# Notebook: nanobody edits against a nucleotidyltransferase domain

The binder covers a largely nonpolar patch on the target, formed by one face of a helix and the loop and strand residues beside it. Acidic side chains sit around this patch, so the surface offers both greasy contacts and places for positive charge. The target is a nucleotidyltransferase domain-containing protein from Eubacteriales, and the binder is a nanobody. Structures and outcomes here are computed, not measured: the effect of each edit is inferred from how a structure prediction model judges the interface.

Target sequence: MHSNKLVGDGKLDPLLEELKNELQKVYGSHLRSIILFGSYARGDYDPESDIDIMVLVDLDDAGQRQFSNALVEKVADIFIKYGVLISVIDSNYKDFNSRASYVPFYKNVIREGVVVYAV

Starting nanobody sequence: QVQLVESGGGSVQAGGSLRLSCAASGQGSSILLLGWFRQAPGKEREGVAALTYSSGRTYYADSVKGRFTVSLDNAKNTVYLQMNSLKPEDTALYYCAALVKLSSSDGGHRLTVYWGQGTQVTVSA

Here is the predicted structure of the unmutated complex.
């Protein structure tokens, strides 16, 4: 995974940059990573494909719920501005990393993902 | 999983009105947002309007502000798009989309998008 990989011949860059900035406003220091995965990360997307985003935060379940409405509002803002709905998964950073070796979905995110943001 | 059924499309003269409906159904799902997209021939699909379930906040594309209104009937899980002062450039296939929270074993959020089949709106000059 590397953050300098071009996605969609660079056409997603403005959306991904805005997403990065808006999620930093939502989560602040709790934000650990933003990973693009799925068909856009693999390069096999089509016009019907959603943009798949994994958001890793150092928040437990209760903390994630606290930010849930703010996350939805940012997805809605991007929906209106870019005409695109983003499929977002948020997960605990430590839980994701500790299970990535044996949870098939997490292994795929690690294998194919493009890092949009990491700290 | 969520199913979305659009209705209310049709033909109308410029200046006229139409009301679209999007009924959502499904098992074990929490709908967070319902929205409308449209696609005209030869153009990319674009967002038109959306409404969040939690806050009731509404969103509109600049091209439709003041003419279109989105509203929710929470009891029926149905969102409406009232389209007034229609213009030929509003001619498009209109799609409903839902942002849905699915259960996660680790307590996190899994947000995904479901799409309807679309309903045609045609506005003649």
């Amino acid at each position: 995974m590397h953050s300098n990989k071009l996605v969609g011949d660079g056409k997603l860059d403005p959306l991904l940059e805005e997403l990065k900035n808006e999620l930093q406003k939502v989560y602040g220091s709790h934000l650990r990573s933003i990973i693009l995965f799925g068909s856009y990360a693999r390069g096999d997307y089509d016009p019907e494909s959603d943009i798949d985003i994994m958001v890793l935060v150092d928040l437990d379940d209760a903390g994630q719920r606290q930010f849930s409405n703010a996350l939805v509002e940012k997805v809605a803002d991007i929906f209106i501005k870019y005409g695109v709905l983003i499929s977002v998964i948020d997960s605990n950073y430590k839980d994701f990393n500790s299970r990535a070796s044996y949870v098939p979905f997490y292994k795929n995110v690690i294998r194919e993902g493009v890092v949009v943001y990491a700290v | 999983q969520v199913q979305l059924v659009e209705s209310g499309g049709g033909s109308v003269q410029a200046g006229g009105s139409l009301r679209l409906s999007c009924a959502a159904s499904g098992q074990g799902s929490s709908i967070l947002l319902l929205g409308w997209f449209r696609q005209a021939p030869g153009k990319e699909r674009e967002g038109v309007a959306a409404l969040t379930y939690s806050s009731g906040r509404t969103y509109y594309a600049d091209s439709v502000k003041g003419r279109f209104t989105v509203s929710l009937d929470n009891a029926k899980n149905t969102v409406y798009l009232q389209m007034n002062s229609l213009k030929p450039e509003d001619t498009a296939l209109y799609y409903c989309a839902a942002l849905v929270k699915l259960s996660s074993s680790d307590g996190g959020h899994r947000l995904t998008v479901y799409w309807g089949q679309g309903t045609q709106v045609t506005v003649s000059a």

Residues are numbered sequentially along each chain, not by an antibody scheme.

In the starting design, the binder's Leu32 and Leu33 (CDR1) meet the target's Val72 and Ala76. Binder Ala50 (CDR2) and Phe37 (framework) meet target Phe79. Arg57 (CDR2) forms salt bridges with target Glu73 and Asp77, and Arg45 (framework) forms one with Glu48. In CDR3, Leu99, Leu111 and Val113 add nonpolar contacts to target Val75, Val88 and Leu85. Each edit below is made on the best design so far.

## G107S

Gly107 lies in CDR3 and makes only slight contact with the target's Asp61. The edit gives it a small polar side chain. Predicted binding is essentially unchanged, and the starting design stays in place. Ser107 grazes target Ser91 and Arg99 instead, probably too lightly to matter.

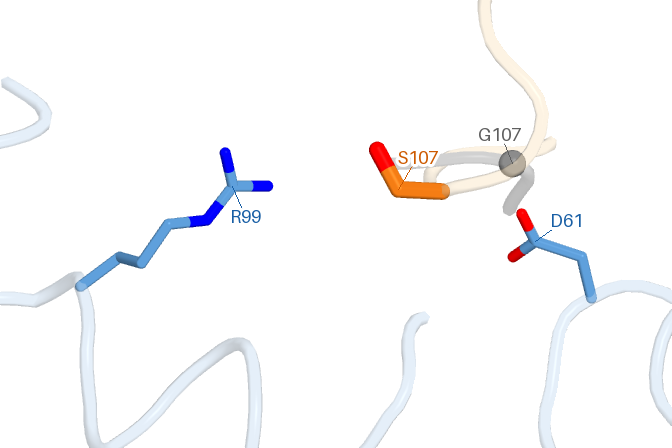
G107S, with the old side chain in gray, the new one in orange and target residues Asp61 and Arg99 in blue. These views use one predicted model apiece and draw its polar contacts as dashes; some don't hold up in repeat predictions, and the text doesn't count them.

## A50P/R57G

Both edits are in CDR2. Ala50 rests against target Phe79, while Arg57 holds salt bridges to target Glu73 and Asp77. Together the edits are predicted to diminish binding, and neither is kept. The pose shifts: Pro50 meets target Ile80 instead, Gly57 has no steady contact, and Arg45 loses its salt bridge to Glu48. Losing positive charge beside acidic residues is a likely cost, but the two edits cannot be separated.

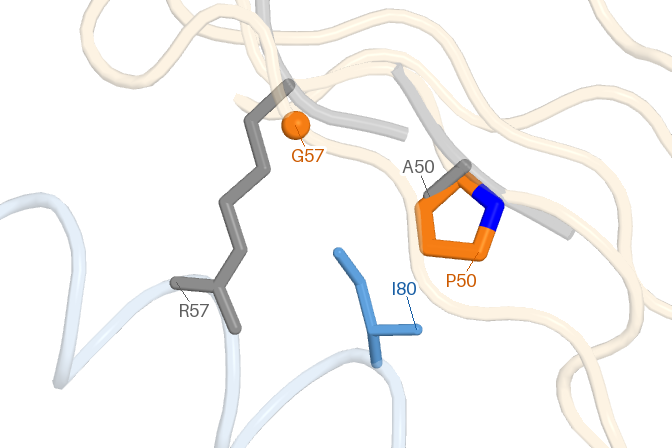
A50P/R57G, with the old binder laid onto the new pose and target residue Ile80 drawn.

## L99M/S105D

In CDR3, Leu99 touches target Val75, and Ser105 has no steady target contact. The pair leaves predicted binding about where it was, so the starting design remains the best design so far. Met99 still meets Val75, and Asp105 still reaches nothing steadily. Methionine probably serves here because it is also nonpolar and of similar size.

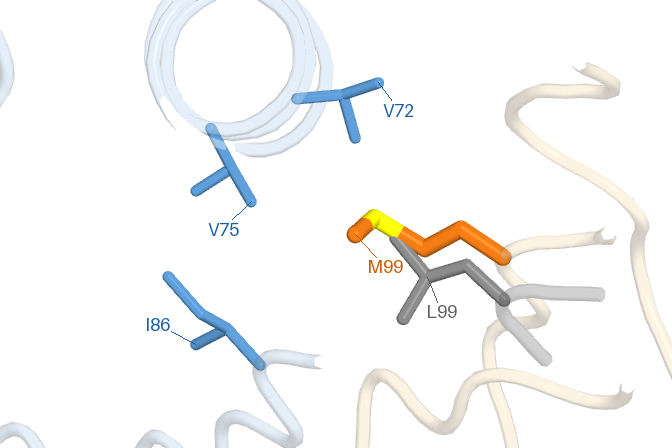
L99M, shown with target residues Val72, Val75 and Ile86.

## S54P

Ser54, in CDR2, lies lightly against the target's Asn69. With proline here, the design is predicted to bind more tightly, and S54P is carried forward. Pro54 touches Asn69 no more than serine did. Nearby, Thr52 gains contact with target Val72, while Arg45 loses its salt bridge to Glu48, Arg57 its salt bridge to Asp77, and Ser55 its hydrogen bond to Glu73. These contacts do not explain the gain.

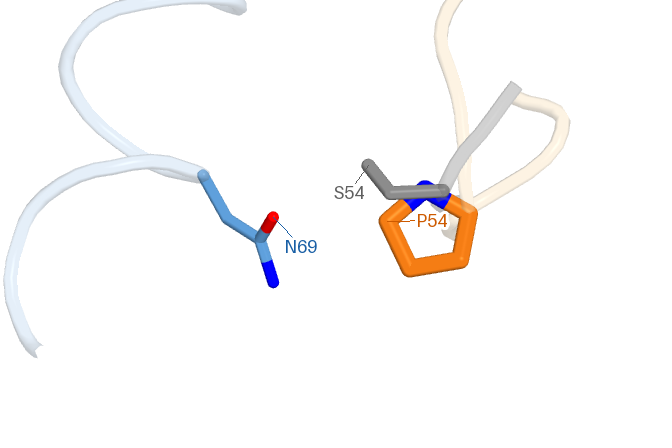
S54P, shown beside target residue Asn69.

## L33G

Leu33, in CDR1, sits against target Ala76 and Leu85. The edit removes its whole side chain. Predicted binding is weaker, and leucine stays. Gly33 has no steady contact, and the pose shifts: Ala50 moves from target Phe79 to Ile80, and Thr52 loses Val72. The likely reason is the loss of a nonpolar side chain from a nonpolar part of the interface.

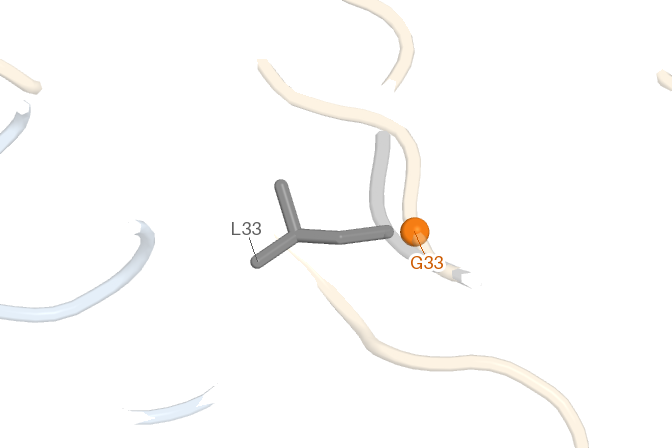
L33G, with the old binder laid onto the new pose; no target residue is close enough to be drawn.

## P54L

This edit returns to CDR2, where Pro54 only skims target Asn69. Leucine is larger and more flexible. The result is a near tie in predicted binding, and Pro54 stays in the best design so far. Leu54 makes fuller contact with Asn69, but Thr52 loses its contact with Val72, which may offset it.

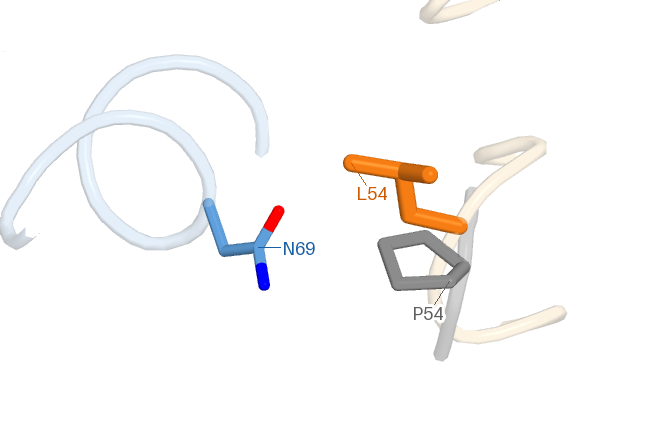
P54L, shown with target residue Asn69.

## G35F/A98W

Gly35 (CDR1) and Ala98 (CDR3) are small residues that lightly touch target Phe79 and Leu85, respectively. Both edits bring in large aromatic side chains. The pair is predicted to bind much more weakly and is dropped. Phe35 does meet Phe79 and Leu85, but Trp98 finds no steady contact, and Thr52 and Leu99 lose theirs with Val72 and Val75. Crowding is a plausible cause, though either edit could be responsible.

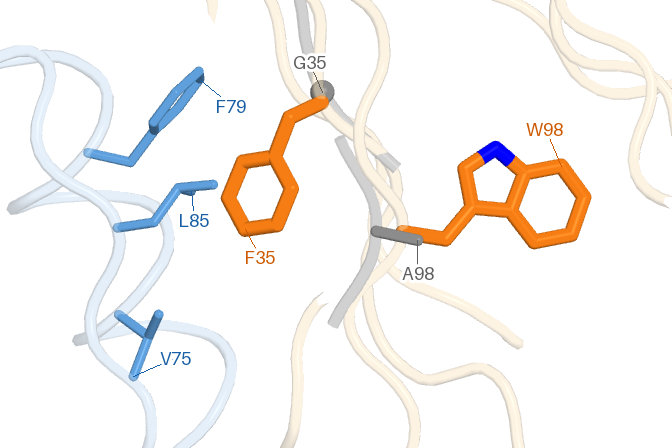
G35F/A98W, shown with target residues Val75, Phe79 and Leu85.

## V113F

Val113, late in CDR3, touches target Leu85 and Ser87. Phenylalanine keeps the position nonpolar but makes it larger and aromatic. This edit is predicted to boost binding, and Phe113 joins Pro54 in the best design so far. It reaches target Val75, Leu85 and Ile86, and its backbone hydrogen-bonds to Ser87. The larger nonpolar surface probably suits this greasy area.

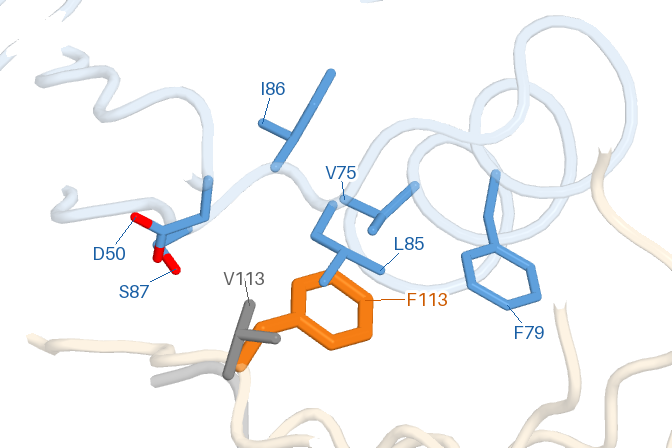
V113F, shown with target residues Asp50, Val75, Phe79, Leu85, Ile86 and Ser87.

## L32K/L111V

Leu32 (CDR1) sits on target Val72. Leu111 (CDR3) touches target Leu71 and Val88, and its backbone pairs with that of Val88. One edit adds positive charge; the other shortens a nonpolar side chain. Predicted binding is much weaker, so both leucines remain. Lys32 still touches Val72, while Val111 keeps only the backbone pairing. Placing a charge against nonpolar Val72 may be costly, but the pair does not isolate that effect.

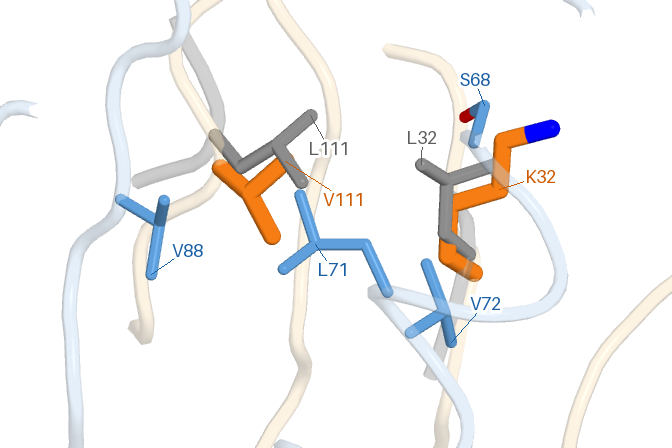
L32K/L111V, shown with target residues Ser68, Leu71, Val72 and Val88.

## L33K

Leu33 now contacts target Ala76, and the edit replaces it with a long, positively charged side chain. The design is predicted to bind far more weakly, and Leu33 is retained. The model does not settle on a trustworthy placement, so no new contacts can be read. A charge among nonpolar neighbors is the likely problem, even with acidic residues not far away.

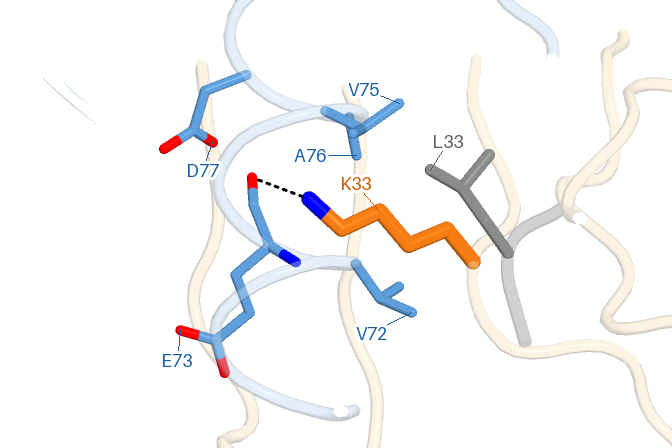
L33K, shown with target residues Val72, Glu73, Val75, Ala76 and Asp77.

## A50I

Ala50 is a small contact against target Phe79. Isoleucine is also nonpolar but much bulkier. The edit is predicted to diminish binding greatly, and alanine stays. Ile50 meets target Ile80 instead, while Phe37 loses Leu85, Arg45 loses a hydrogen bond to the backbone of Gly83, and Thr52 loses Val72. The likely reason is that this spot has little room for extra bulk.

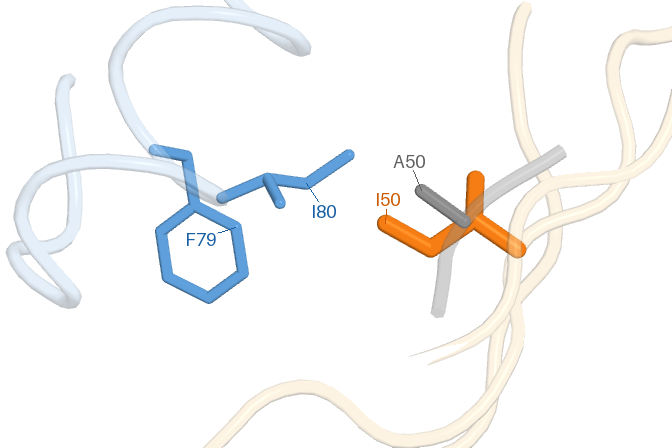
A50I, shown with target residues Phe79 and Ile80.

## L99S/L111W

In CDR3, Leu99 touches target Val75, and Leu111 touches Leu71 and Val88. One edit swaps a nonpolar side chain for a small polar one; the other introduces a large aromatic. Together they give weaker predicted binding and are not adopted. Ser99 has no steady contact. Trp111 spreads over Leu71, Val72, Val75 and Val88, yet Phe113 loses Val75. Losing the nonpolar Leu99 contact may outweigh the added surface, although the edits are not tested apart.

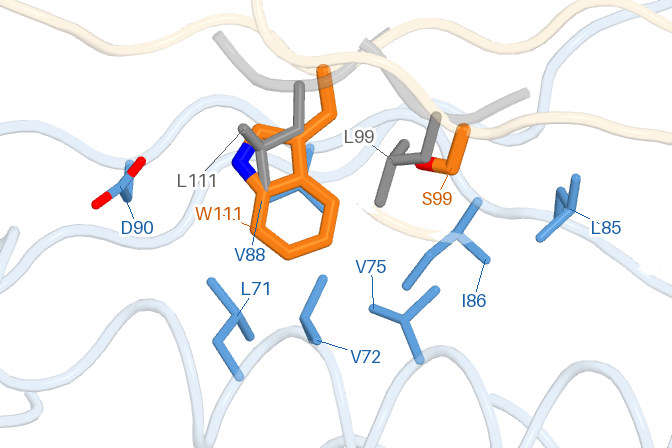
L99S/L111W, shown with target residues Leu71, Val72, Val75, Leu85, Ile86, Val88 and Asp90.

## P54L/F113D

Pro54 touches target Asn69, while Phe113 covers Val75, Leu85 and Ile86. The edits place leucine at 54 and a negative charge at 113. This design is predicted to bind more weakly, so Pro54 and Phe113 stay. Leu54 still touches Asn69. Asp113 keeps contact with Leu85 but lies near target Asp50, a like charge. Since P54L alone made little difference earlier, F113D is the likelier cause.

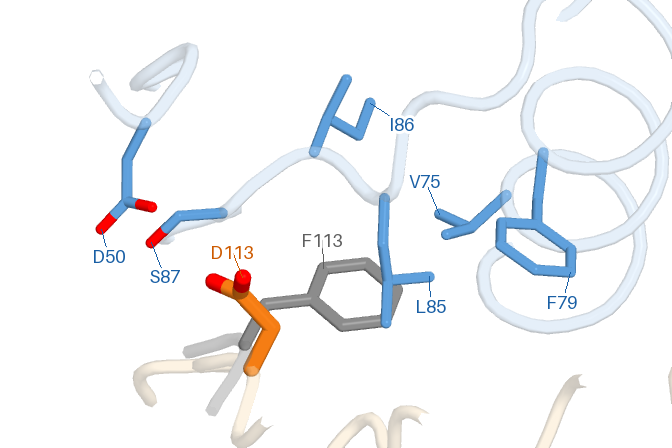
P54L/F113D, with the view centered on F113D and target residues Asp50, Val75, Phe79, Leu85, Ile86 and Ser87.

## H109Y/L111G

His109 (CDR3) hydrogen-bonds to target Asp61, touches Gln64 and Arg65, and pairs through its backbone with Asp90. Leu111 touches target Leu71 and Val88. The edits put an aromatic at 109 and remove the side chain at 111. Predicted binding is stronger, and both edits are carried forward. Tyr109 only lightly touches target Ile89, Ser91, Phe105 and Tyr106, and Gly111 lies loosely near Ser87, Val88 and Ile89. Leu33 gains Val72, but several other contacts disappear, so the contacts do not explain the gain.

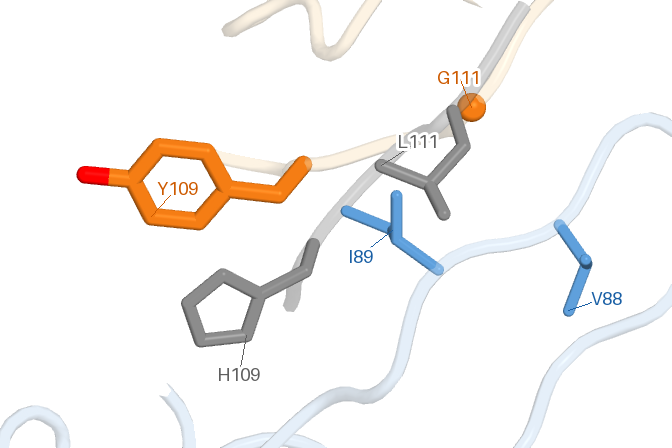
H109Y/L111G, with the old binder laid onto the new pose and target residues Val88 and Ile89 drawn.

## F113M

Phe113 covers target Val75, Leu85 and Ile86, with a backbone hydrogen bond to Ser87. Methionine is nonpolar too, but not aromatic. The edit is predicted to weaken binding severely, and Phe113 is kept. The pose shifts, Met113 touches Phe79 and Leu85, and Leu33 loses Val72 and Val75. A slimmer, flexible side chain probably fills this area less well than the broad ring.

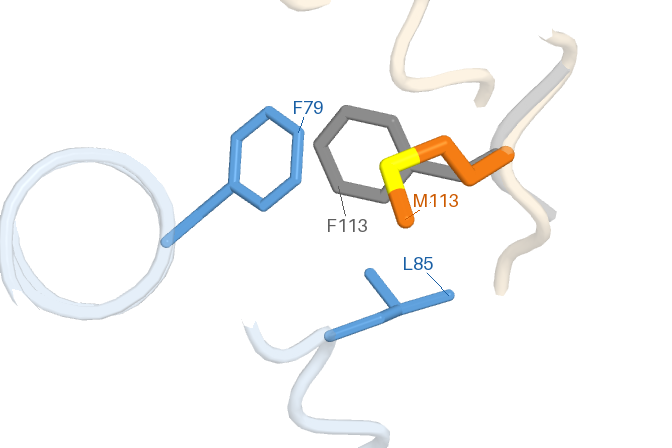
F113M, with the old binder laid onto the new pose and target residues Phe79 and Leu85 drawn.

## D106P/F113L

Asp106, in CDR3, touches target Pro104; Phe113 holds its nonpolar contacts with Val75, Leu85 and Ile86. The edits introduce proline and leucine. Predicted binding falls a long way, and neither edit is kept. The binder takes a different pose, with Pro106 against target Asp61, Gln64 and Arg65, and Leu113 against Phe79. Losing the aromatic ring may contribute, but so may the proline.

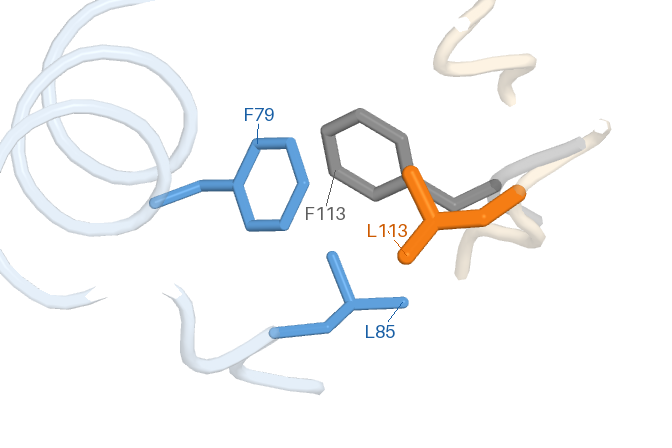
F113L from the D106P/F113L design, with the old binder laid onto the new pose and target residues Phe79 and Leu85 drawn.

## P54A/D106P

Pro54 again lies lightly by target Asn69, and Asp106 touches Pro104. Here 54 becomes alanine and 106 becomes proline. The design is predicted to bind more weakly, so the best design so far is unchanged. Ala54 touches Asn69 about as lightly, and Pro106 only grazes target Tyr106. Leu99 regains Val75, but Leu33 loses Val72 and Val75. That lost nonpolar contact may matter, though the pair does not show which edit causes it.

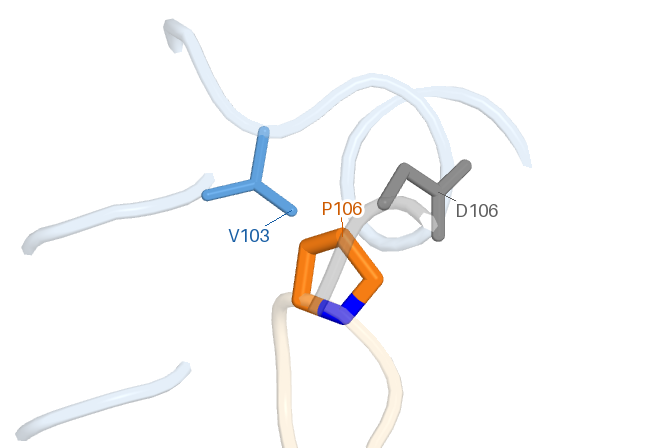
D106P from the P54A/D106P design, with the old binder laid onto the new pose and target residue Val103 drawn.

## P54A/G108A

Pro54 lightly touches target Asn69, and Gly108 (CDR3) lightly touches Val103 and Tyr106. Both positions become alanine. The pair is predicted to bind more tightly, and both edits are carried forward. Ala54 still makes only slight contact, whereas Ala108 settles against target Tyr106. That small nonpolar contact may help, but the edits are not separated.

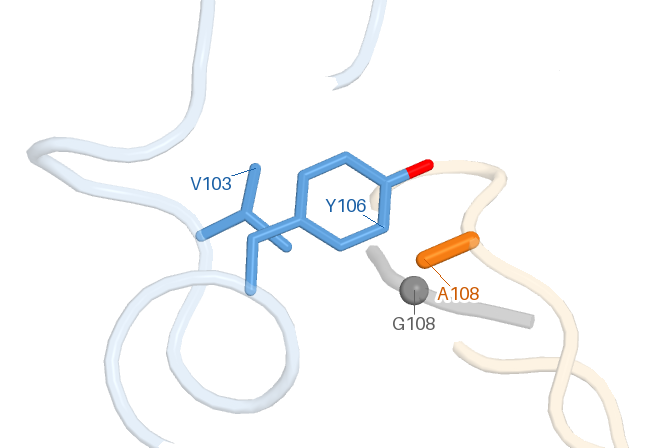
G108A from the P54A/G108A design, shown with target residues Val103 and Tyr106.

## The overall best design

The last design above is the overall best, and its predicted binding is far stronger than the start's. It carries Ala54, Ala108, Tyr109, Gly111 and Phe113.

Final nanobody sequence: QVQLVESGGGSVQAGGSLRLSCAASGQGSSILLLGWFRQAPGKEREGVAALTYASGRTYYADSVKGRFTVSLDNAKNTVYLQMNSLKPEDTALYYCAALVKLSSSDGAYRGTFYWGQGTQVTVSA

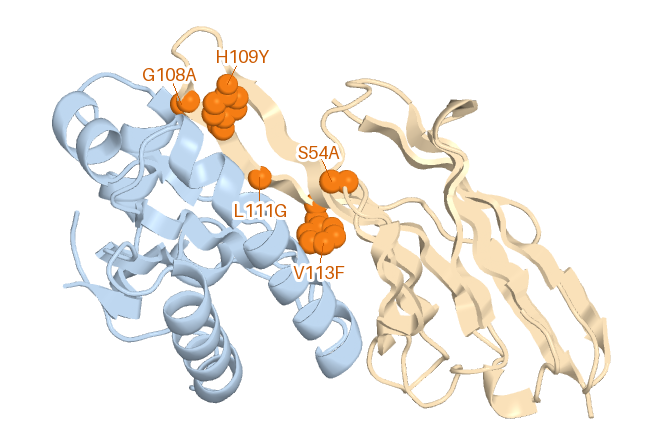
The whole final complex, with the target in pale blue, the binder in pale orange and the side chains that differ from the start as orange spheres.

## What this target wants from a binder

The predictions favor a nonpolar core with positive charge at its edge. Position 33 wants leucine, set against target Val72, Val75 and Ala76; both glycine and lysine there weaken predicted binding. Position 113 wants phenylalanine: it improves on valine, and methionine does much worse. Leucine and aspartate also appear only in weaker designs, though each came with another edit.

Position 50 wants to stay small beside target Phe79, since isoleucine is strongly disfavored. Positions 35 and 98 may also need small residues, but their aromatic edits were tried only together. Position 99 accepts leucine or methionine, and serine is doubtful.

Arginines suit the acidic edge. In the final model, Arg57 pairs with target Glu73 and Arg110 with Asp52. The weaker design lacking Arg57 also changed position 50, so its value is likely rather than isolated.

Position 54 is tolerant, with proline and leucine nearly equal. Position 111 can lose its side chain when Tyr109 is present, for reasons the contacts leave open. Proline at 106 is best avoided, as both designs carrying it weaken, though never with that edit alone. Above all, the predictions advise against putting charge into the nonpolar core or bulk where the fit is already close.